Redesigning a minibinder against an Alistipes thioesterase

The starting design is a 76-residue minibinder that lays its first strand alongside a strand of its target, a thioesterase from Alistipes, and rests its first helix on the adjoining sheet.

Target sequence: MARTLTTSIQKRFSDIDPFQHVNNVSQQMYFDVGKMEYYEKILGADALLGDLRIVTVSTSTSYLGQVRMTDPVRITTTCERIGTKSLTLFQQMLVGEEVRSESRSVMVVFDFPNQCSRPVPDEWRRRLLAE

Starting binder: GRIINVQVNIPKEKDFLELAKEQVKDALKELGGDIKVEYDVAGKKASKSSSADTLIAFVEELIDKYTRVNFTFEKN

The two are predicted to dock like this:
Amino acid sequence: MARTLTTSIQKRFSDIDPFQHVNNVSQQMYFDVGKMEYYEKILGADALLGDLRIVTVSTSTSYLGQVRMTDPVRITTTCERIGTKSLTLFQQMLVGEEVRSESRSVMVVFDFPNQCSRPVPDEWRRRLLAE
Amino acid sequence: GRIINVQVNIPKEKDFLELAKEQVKDALKELGGDIKVEYDVAGKKASKSSSADTLIAFVEELIDKYTRVNFTFEKN
């Protein structure tokens, strides 16, 4: 079973557009905070700092409702699909119980020294499957 | 309407192209109908409106050609 991580977001003044909504660029950054915590807590530091890197191939984000300056924001992150060399992270931006945006990021495992893709390590696969 | 943004950043491997194309096709199929796409390639921003099926071929061509593409899709 894939693990879900919840990340609380502290908004910054620069995140807010003139209509007092969180702009789309800032929403992408909030999703990235969630990804960072997911990698650190679920996969461990070696997923971030080793020779094998996780590289984002594409990210699809649906903006379903506005996020206001005063809304407390939480990001949920889970691994929704694991392929041979790839994984897909599914994220939701929540205000209370309402989903205001959601995002899917397709990520691949990349061997940085050799400049090629590699299979998801067995240890990462086990960690993603909630042991 | 609903707005879907897809950001593509592809290393040069064919498997990655297919994954990115799949995600873009899923976004177009989810919206359906007549769709406006705003796209940014190599710093040039443009827009086009067409059916989802016509846009699939167009966006796949851009993904084949450029390593970084930003799409914003909105149903007309």
């Amino acid at each position: 079973m894939a693990r879900t991580l919840t990340t609380s977001i502290q908004k910054r003044f620069s995140d807010i557009d003139p209509f007092q909504h969180v702009n789309n660029v800032s929403q992408q950054m909030y999703f990235d905070v969630g990804k960072m915590e997911y990698y650190e807590k679920i996969l461990g530091a070696d997923a971030l700092l080793g020779d094998l890197r996780i590289v984002t191939v594409s990210t699809s984000t649906s903006y379903l409702g506005q996020v206001r300056m005063t809304d407390p924001v939480r990001i949920t992150t889970t691994c929704e699909r694991i392929g041979t060399k790839s994984l897909t992270l599914f994220q939701q931006m929540l205000v209370g119980e309402e989903v205001r945006s959601e995002s899917r990021s397709v990520m691949v495992v990349f061997d940085f020294p050799n400049q090629c893709s590699r299979p998801v390590p067995d240890e990462w696969r086990r960690r993603l499957l909630a042991e | 309407g609903r707005i879907i943004n897809v950001q593509v950043n592809i290393p040069k491997e064919k498997d990655f192209l297919e994954l990115a194309k799949e995600q873009v096709k899923d976004a177009l199929k989810e919206l359906g109908g007549d769709i406006k796409v705003e796209y940014d390639v190599a710093g040039k921003k443009a827009s086009k409106s067409s059916s989802a099926d016509t846009l699939i071929a167009f966006v796949e061509e851009l993904i084949d050609k450029y390593t970084r593409v930003n799409f914003t899709f909105e149903k007309n």

Binder residues I3, N5, Q7 and N9 make backbone hydrogen bonds with target Y63, T61, T59 and V57, respectively. From the binder's helix, F16 and L19 cover target V57, V106 and V108, while Q23 hydrogen-bonds to target S58 and nearby backbone. In the connecting loop, binder E13 bonds to target S117.

All structures here, and all verdicts on binding, come from computation rather than measurement. Each step modifies the incumbent, the best design so far. Residues belong to the binder unless marked as the target's.

Q: Is P11V expected to increase affinity for the target?

A: No; little change is expected, and the incumbent stays. Loop residue P11 only grazes target V55 and F110, and valine makes no lasting contact, so there seems little to lose.

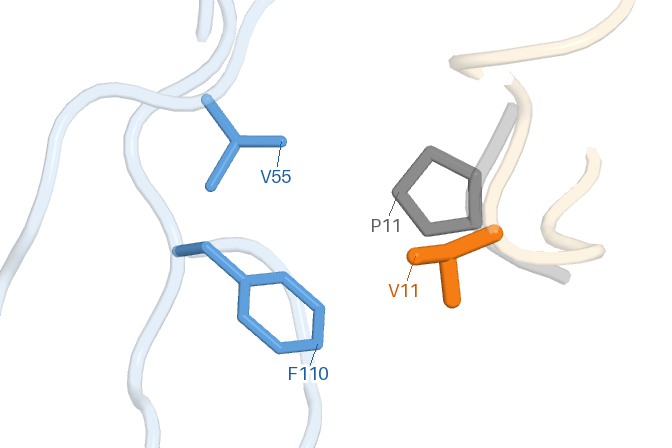
P11V beside target V55 and F110, with the old side chain gray, the new one orange and target residues blue. The close-ups each come from a single predicted structure, whose polar contacts are dashed; a bond that most other predictions lack is treated as absent in the text.

Q: What's I10V likely to do to binding?

A: Likely enhance it, making this the incumbent. Either loop side chain merely brushes target V57, but N5 and Q7 gain hydrogen bonds to target Q28. The smaller residue may let the strand settle differently, though its own contacts don't explain the gain.

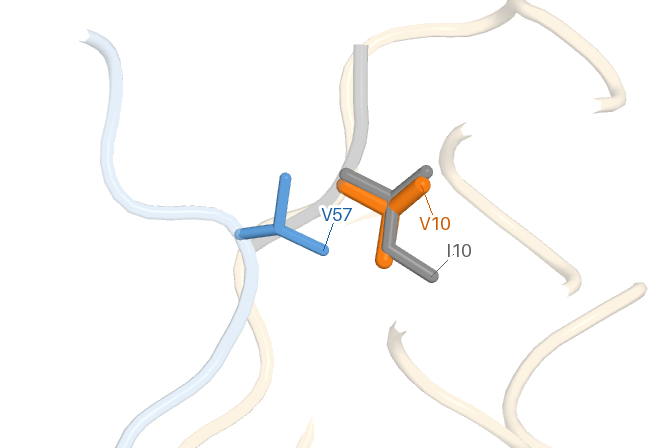
I10V beside target V57.

Q: Do Q7H, E13V and A20I improve the fit at the interface?

A: No, predicted binding worsens greatly. H7 keeps the strand pairing but loses the bond to target Q28, and V13 cannot replace glutamate's bonds to target S117. In the helix, I20 presses on target V57 and S58, which alanine hardly reaches, while Q23 loses its bond to target T59. Crowding is plausible, but no swap is isolated.

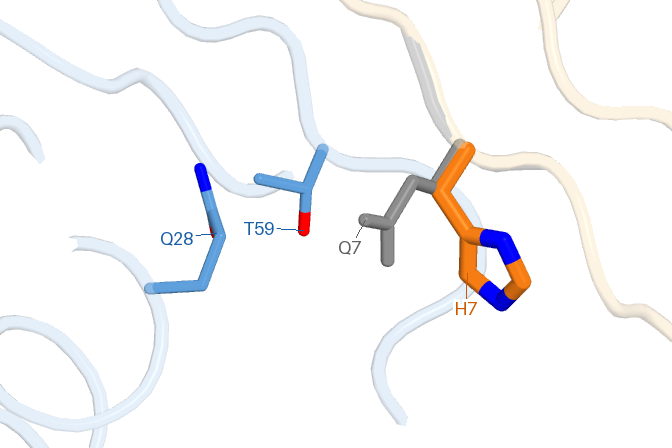
Q7H with target Q28 and T59.

Q: What is the expected outcome of V6I, F16H and L19M?

A: Probably diminished binding. Strand position 6 still rests on target S60, and M19 extends from target V106 to S86 and V108. H16 hydrogen-bonds to target S117 but puts a polar ring against target V57, V108 and F110, which may suit that greasy patch poorly.

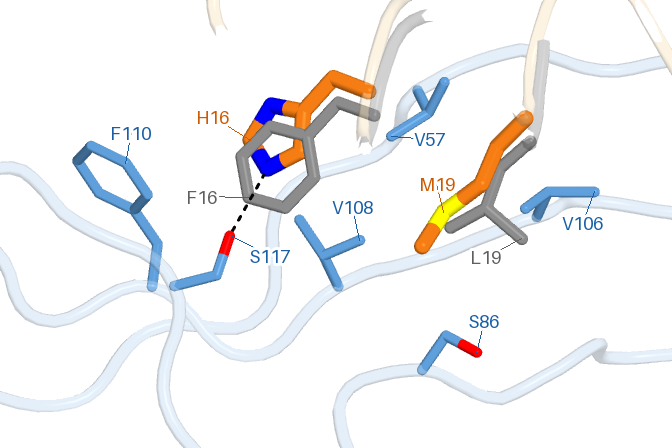
F16H and L19M with target V57, S86, V106, V108, F110 and S117.

Q: Frankly, are V8L, E13M and A20R bad news for binding?

A: Yes, modelled binding suffers badly. Strand residue L8 and helix residue R20 lean more firmly on target S58 and V57, respectively, while M13 trades bonds to target S117 for contact with target F110 and C116. Enlarging two residues that face the same stretch may overfill the space.

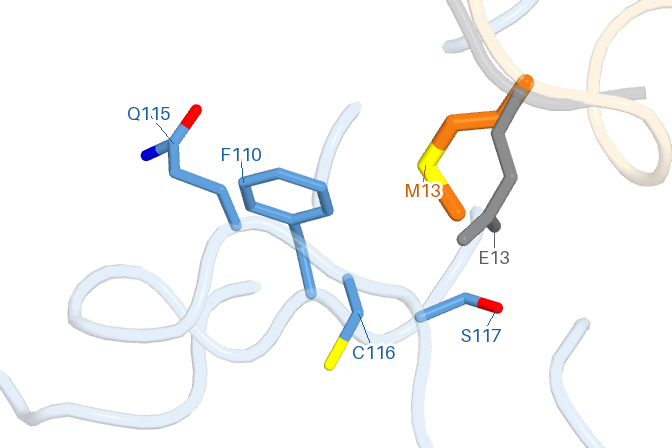
E13M with target F110, Q115, C116 and S117.

Q: If we make N5Y and V6S, do we lose affinity?

A: Yes, predicted affinity falls. Y5 lies against target S58, giving up asparagine's bonds to target Q28 and the T61 backbone. Position 6 leaves target S60 and pairs with target T59, suggesting that the strand has slipped out of register.

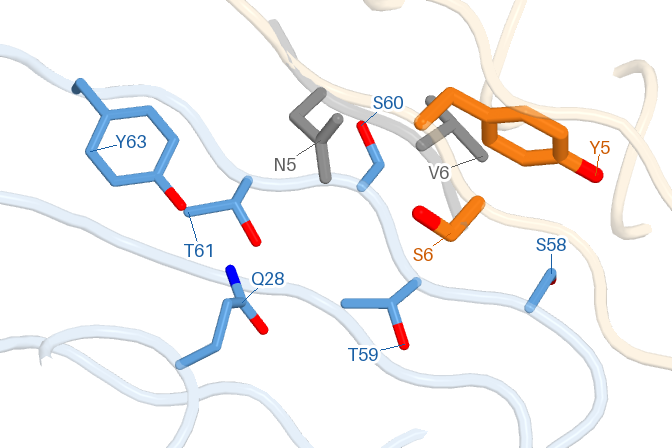
N5Y and V6S with target Q28, S58, T59, S60, T61 and Y63.

Q: Is E13N expected to raise affinity?

A: No; it should stay about level, so the incumbent remains. N13 loses the bonds to target S117, but helix residue D15 picks one up, perhaps compensating. Both bonds to target Q28 also vanish, so they appear dispensable.

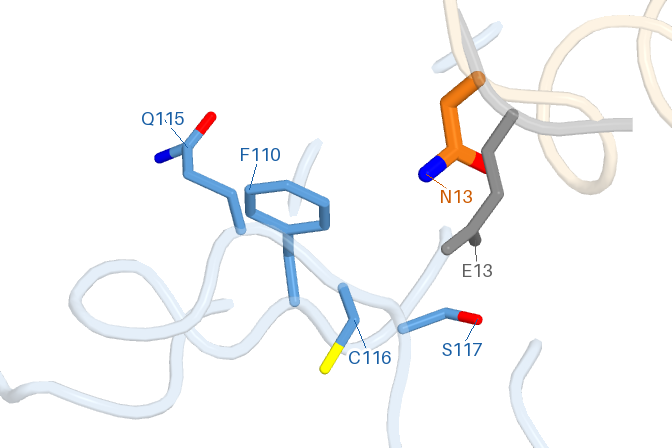
E13N with target F110, Q115, C116 and S117.

Q: What are E13L and Q23N likely to do to binding?

A: Likely diminish it sharply. L13 meets target F110, and D15 again takes over at target S117. N23, one carbon shorter than glutamine, still bonds to target S58 but misses the backbone of target T59 and R104. Since E13's bonds appear replaceable, the lost reach at 23 is the likelier cause.

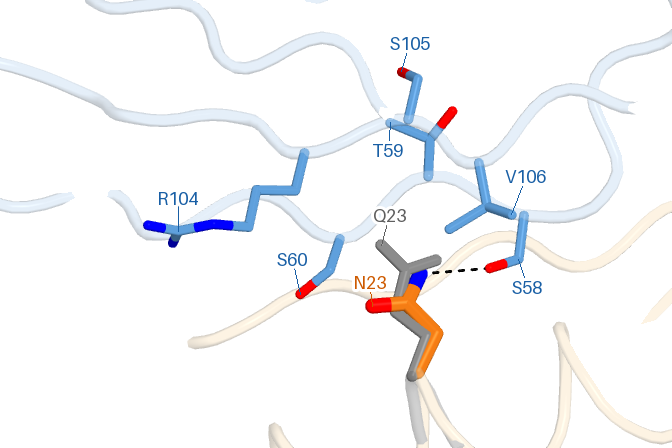
Q23N with target S58, T59, S60, R104 and V106.

Q: Do N9L, L19Y and A20T improve complementarity?

A: No, computed binding is much worse. L9 keeps its backbone bond, Y19 spreads onto target S86 and V108, and T20 meets target S58, while F16 leaves target S117 and the bonds to target Q28 go. Extra bulk beneath the helix may disturb its seating.

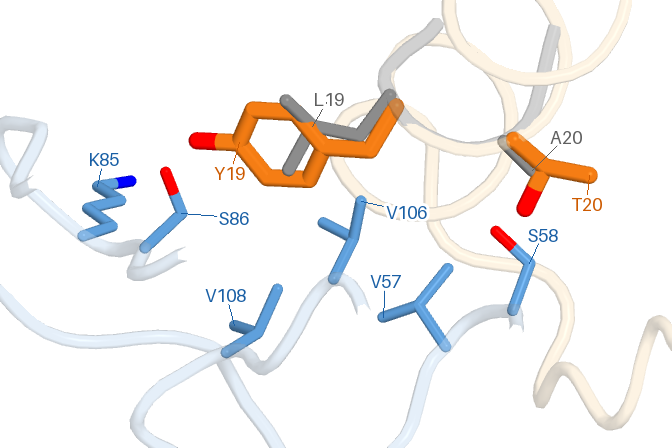
L19Y and A20T with target V57, S58, S86, V106 and V108.

Q: What outcome is expected from L19I and E30K?

A: Probably weaker binding. I19 keeps target V106 and adds target V57. Farther along the helix, E30 has no stable partner, whereas K30 brings a positive charge near target R104. Repulsion could be responsible, as could isoleucine's branched shape.

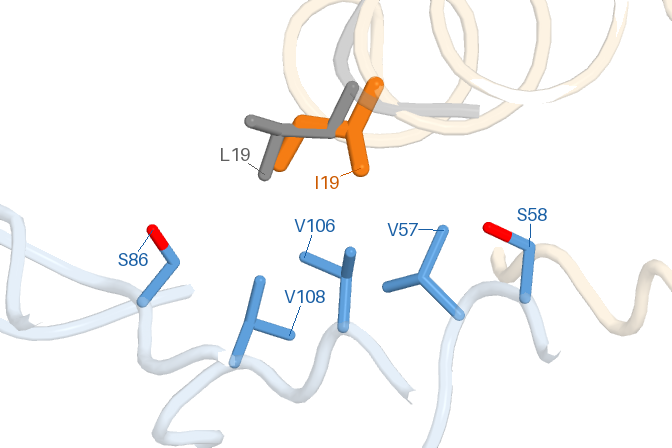
L19I with target V57, S58, S86, V106 and V108.

Q: Are E13K and F16M bad news for binding?

A: No, good news: predicted binding rises, and both swaps join the incumbent. M16 covers target V57, V108 and F110 as the ring did, and K13 bonds to the backbone of target Q115, leaving target S117 to D15. V10 closes onto target V57, although the bonds to target Q28 disappear. Flexible methionine may allow a snugger fit, but the credit cannot be divided.

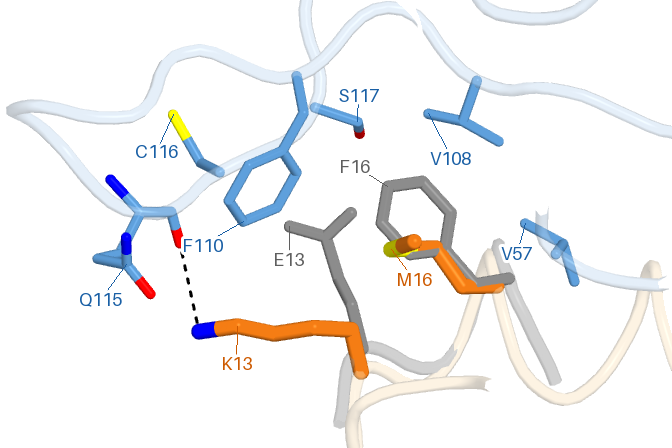
F16M and E13K with target V57, V108, F110, Q115 and S117.

Q: If we make N5A, Q7K and L19F, do we lose affinity?

A: Yes, computed affinity drops. A5 and K7 preserve the strand pairing, and F19 reaches beyond target V106 to S86 and V108. The contacts don't explain the loss, though a broader footprint at 19 again accompanies a setback.

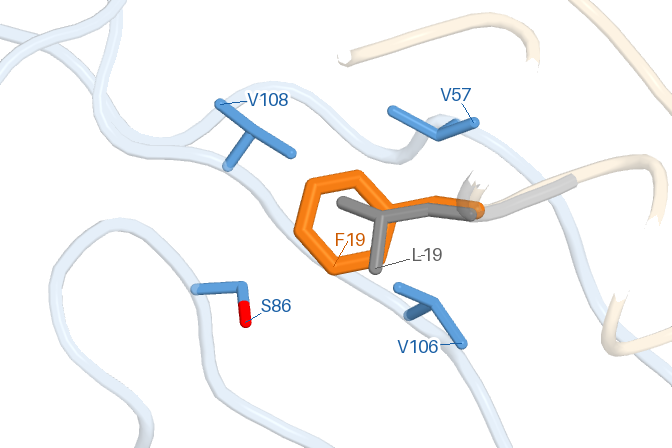
L19F with target V57, S86, V106 and V108.

Q: Are N5H, N9F and M16F expected to increase affinity?

A: No; a decrease is expected. The backbone pairing holds, F9 lies across target T56, V57 and S58, and F16 adds target V55. However, V10 loses its hold on target V57, so the rings may be displacing the loop.

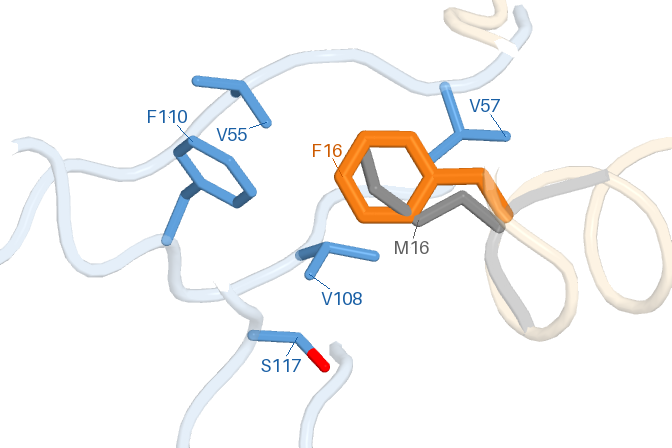
M16F with target V55, V57, V108 and F110.

Q: What are I4L, V10F and A27F likely to do?

A: Likely weaken binding severely. Strand position 4 and helix position 27 remain marginal contacts, while F10 shifts from target V57 to V55. Q23 loses contact with target T59 and S60, suggesting that added bulk pries the helix away.

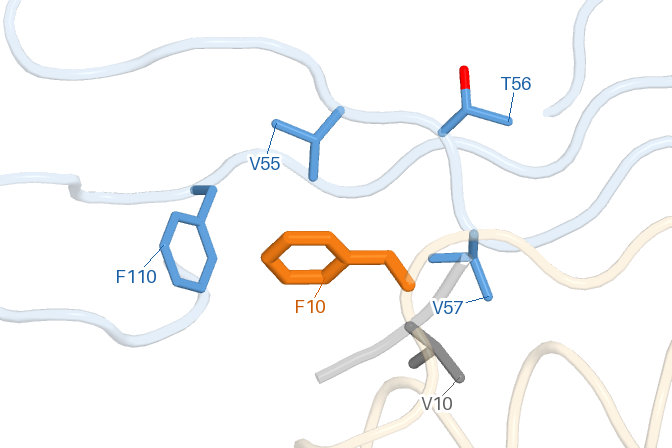
V10F with target V55, T56, V57 and F110.

Q: Do N5V and Q23S make the surfaces more complementary?

A: No, modelled binding worsens steeply. V5 retains its backbone bond and adds contact with target Y63. S23 keeps only the bond to target S58, losing glutamine's packing and its bonds to target T59 and R104. As with asparagine, the side chain seems too short.

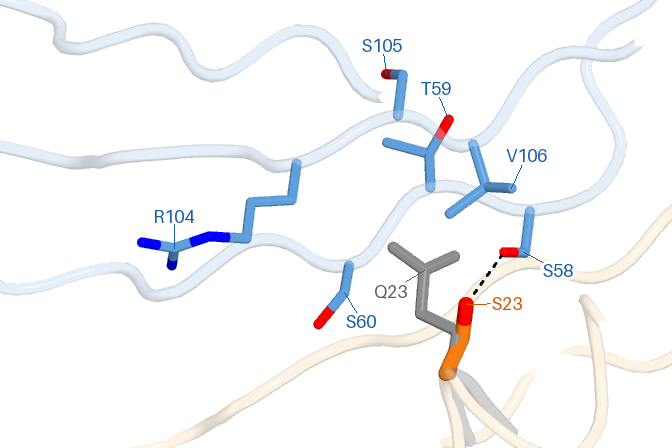
Q23S with target S58, T59, S60, R104 and V106.

Q: What is the expected outcome of P11M, K13N and V41A?

A: Probably improved binding, and all three are carried forward. M11 settles on target F110, where the incumbent's proline has no lasting contact. N13 gives up the bond to target Q115, and position 41, on the second strand, stays off the interface. Meanwhile D15 forms a salt bridge with target K85, and M16 reaches target V55. Added hydrophobic cover and charge pairing plausibly help, though no single swap can claim the gain.

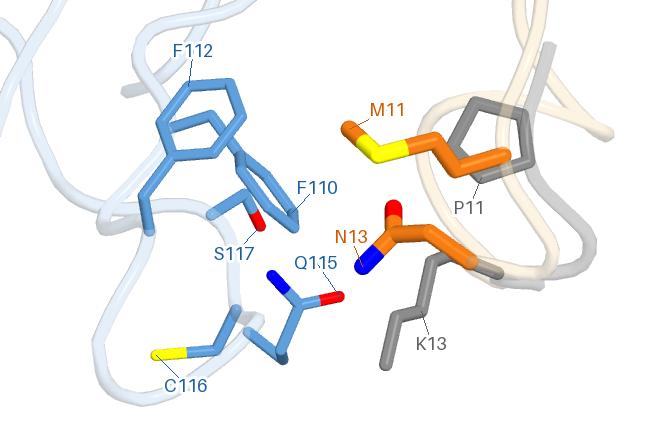
K13N and P11M with target F110, F112, Q115, C116 and S117.

Q: Is A52S bad news for binding?

A: No, the prediction is neutral, and the incumbent stands. Neither residue at this second-helix position engages the target, which probably explains the indifference.

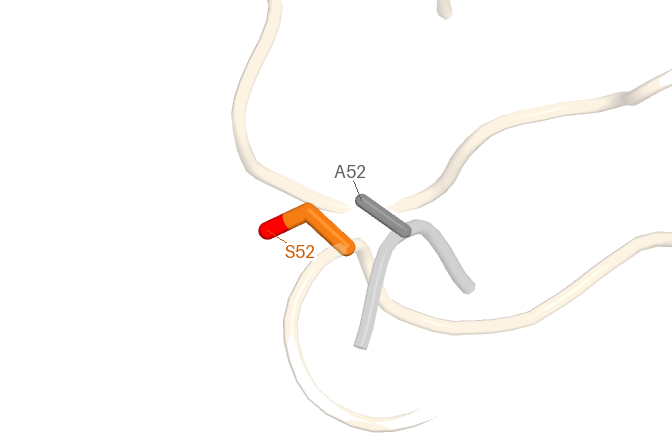
A52S, with no target residue near enough to draw.

Q: If we make D40V, do we lose affinity?

A: No, predicted affinity is about the same, and the swap is not adopted. It removes a charge from the second strand, but neither side chain has a stable target contact.

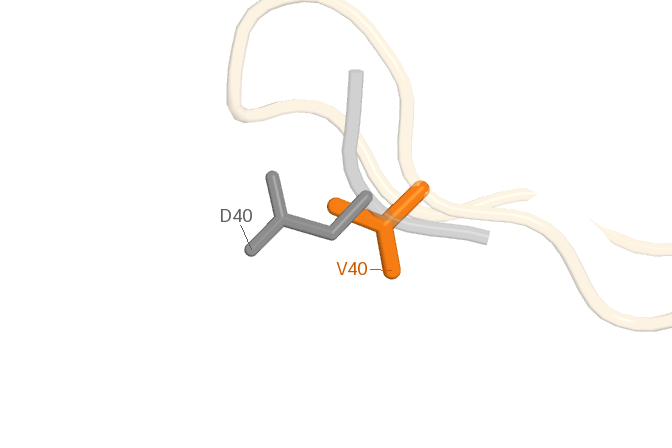
D40V, with no target residue near enough to draw.

Q: Is D15R expected to increase affinity?

A: No; it is expected to fall. Aspartate pairs with target K85 and hydrogen-bonds to target S117, whereas arginine only skims target S86 and S117. This lone swap suggests that a negative charge belongs beside that lysine.

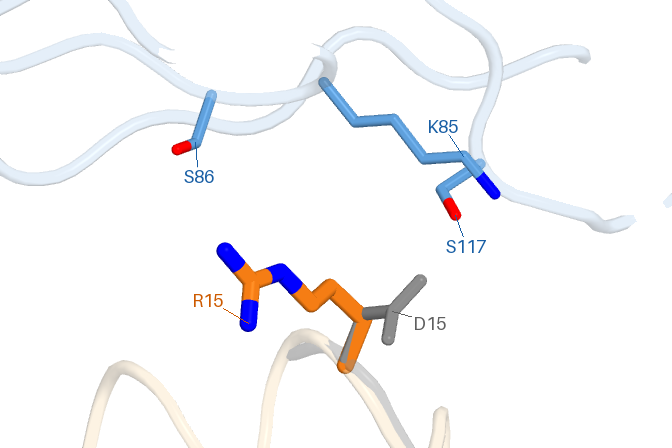
D15R with target K85, S86 and S117.

The best design overall comes from the P11M, K13N and V41A step. Relative to the start it carries I10V, P11M, E13N, F16M and V41A, and it is predicted to bind far better, with a confidently modelled interface.

Final binder: GRIINVQVNVMKNKDMLELAKEQVKDALKELGGDIKVEYDAAGKKASKSSSADTLIAFVEELIDKYTRVNFTFEKN

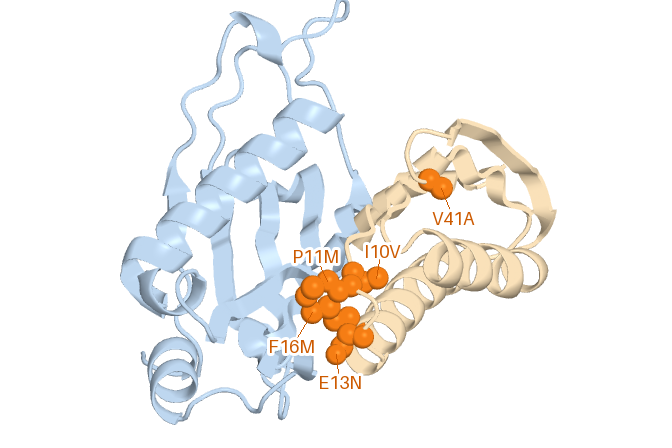
The final complex, with the target pale blue, the binder pale orange and side chains that differ from the start as orange spheres.

For this target, the predictions favor a binder strand paired in register through positions 3, 5, 7 and 9, with V6 resting on target S60. They favor moderately sized hydrophobic residues over target V55, V57, V106 and F110: valine at 10, methionine at 11 and 16, and leucine at 19. Two polar anchors complete the interface: aspartate at 15 for target K85 and S117, and glutamine at 23, long enough to bridge target S58 and the R104 backbone. Position 13 accepts several polar residues. The preferences at 10 and 15 rest on single swaps, while the others are inferred from combinations.

The predictions disfavor designs that shorten Q23, put a positive charge at 15 or 30, enlarge A20, or place aromatic rings at 10 or 19. Touching more of the target does not by itself improve predicted binding, so added bulk should leave the strand pairing and polar anchors undisturbed.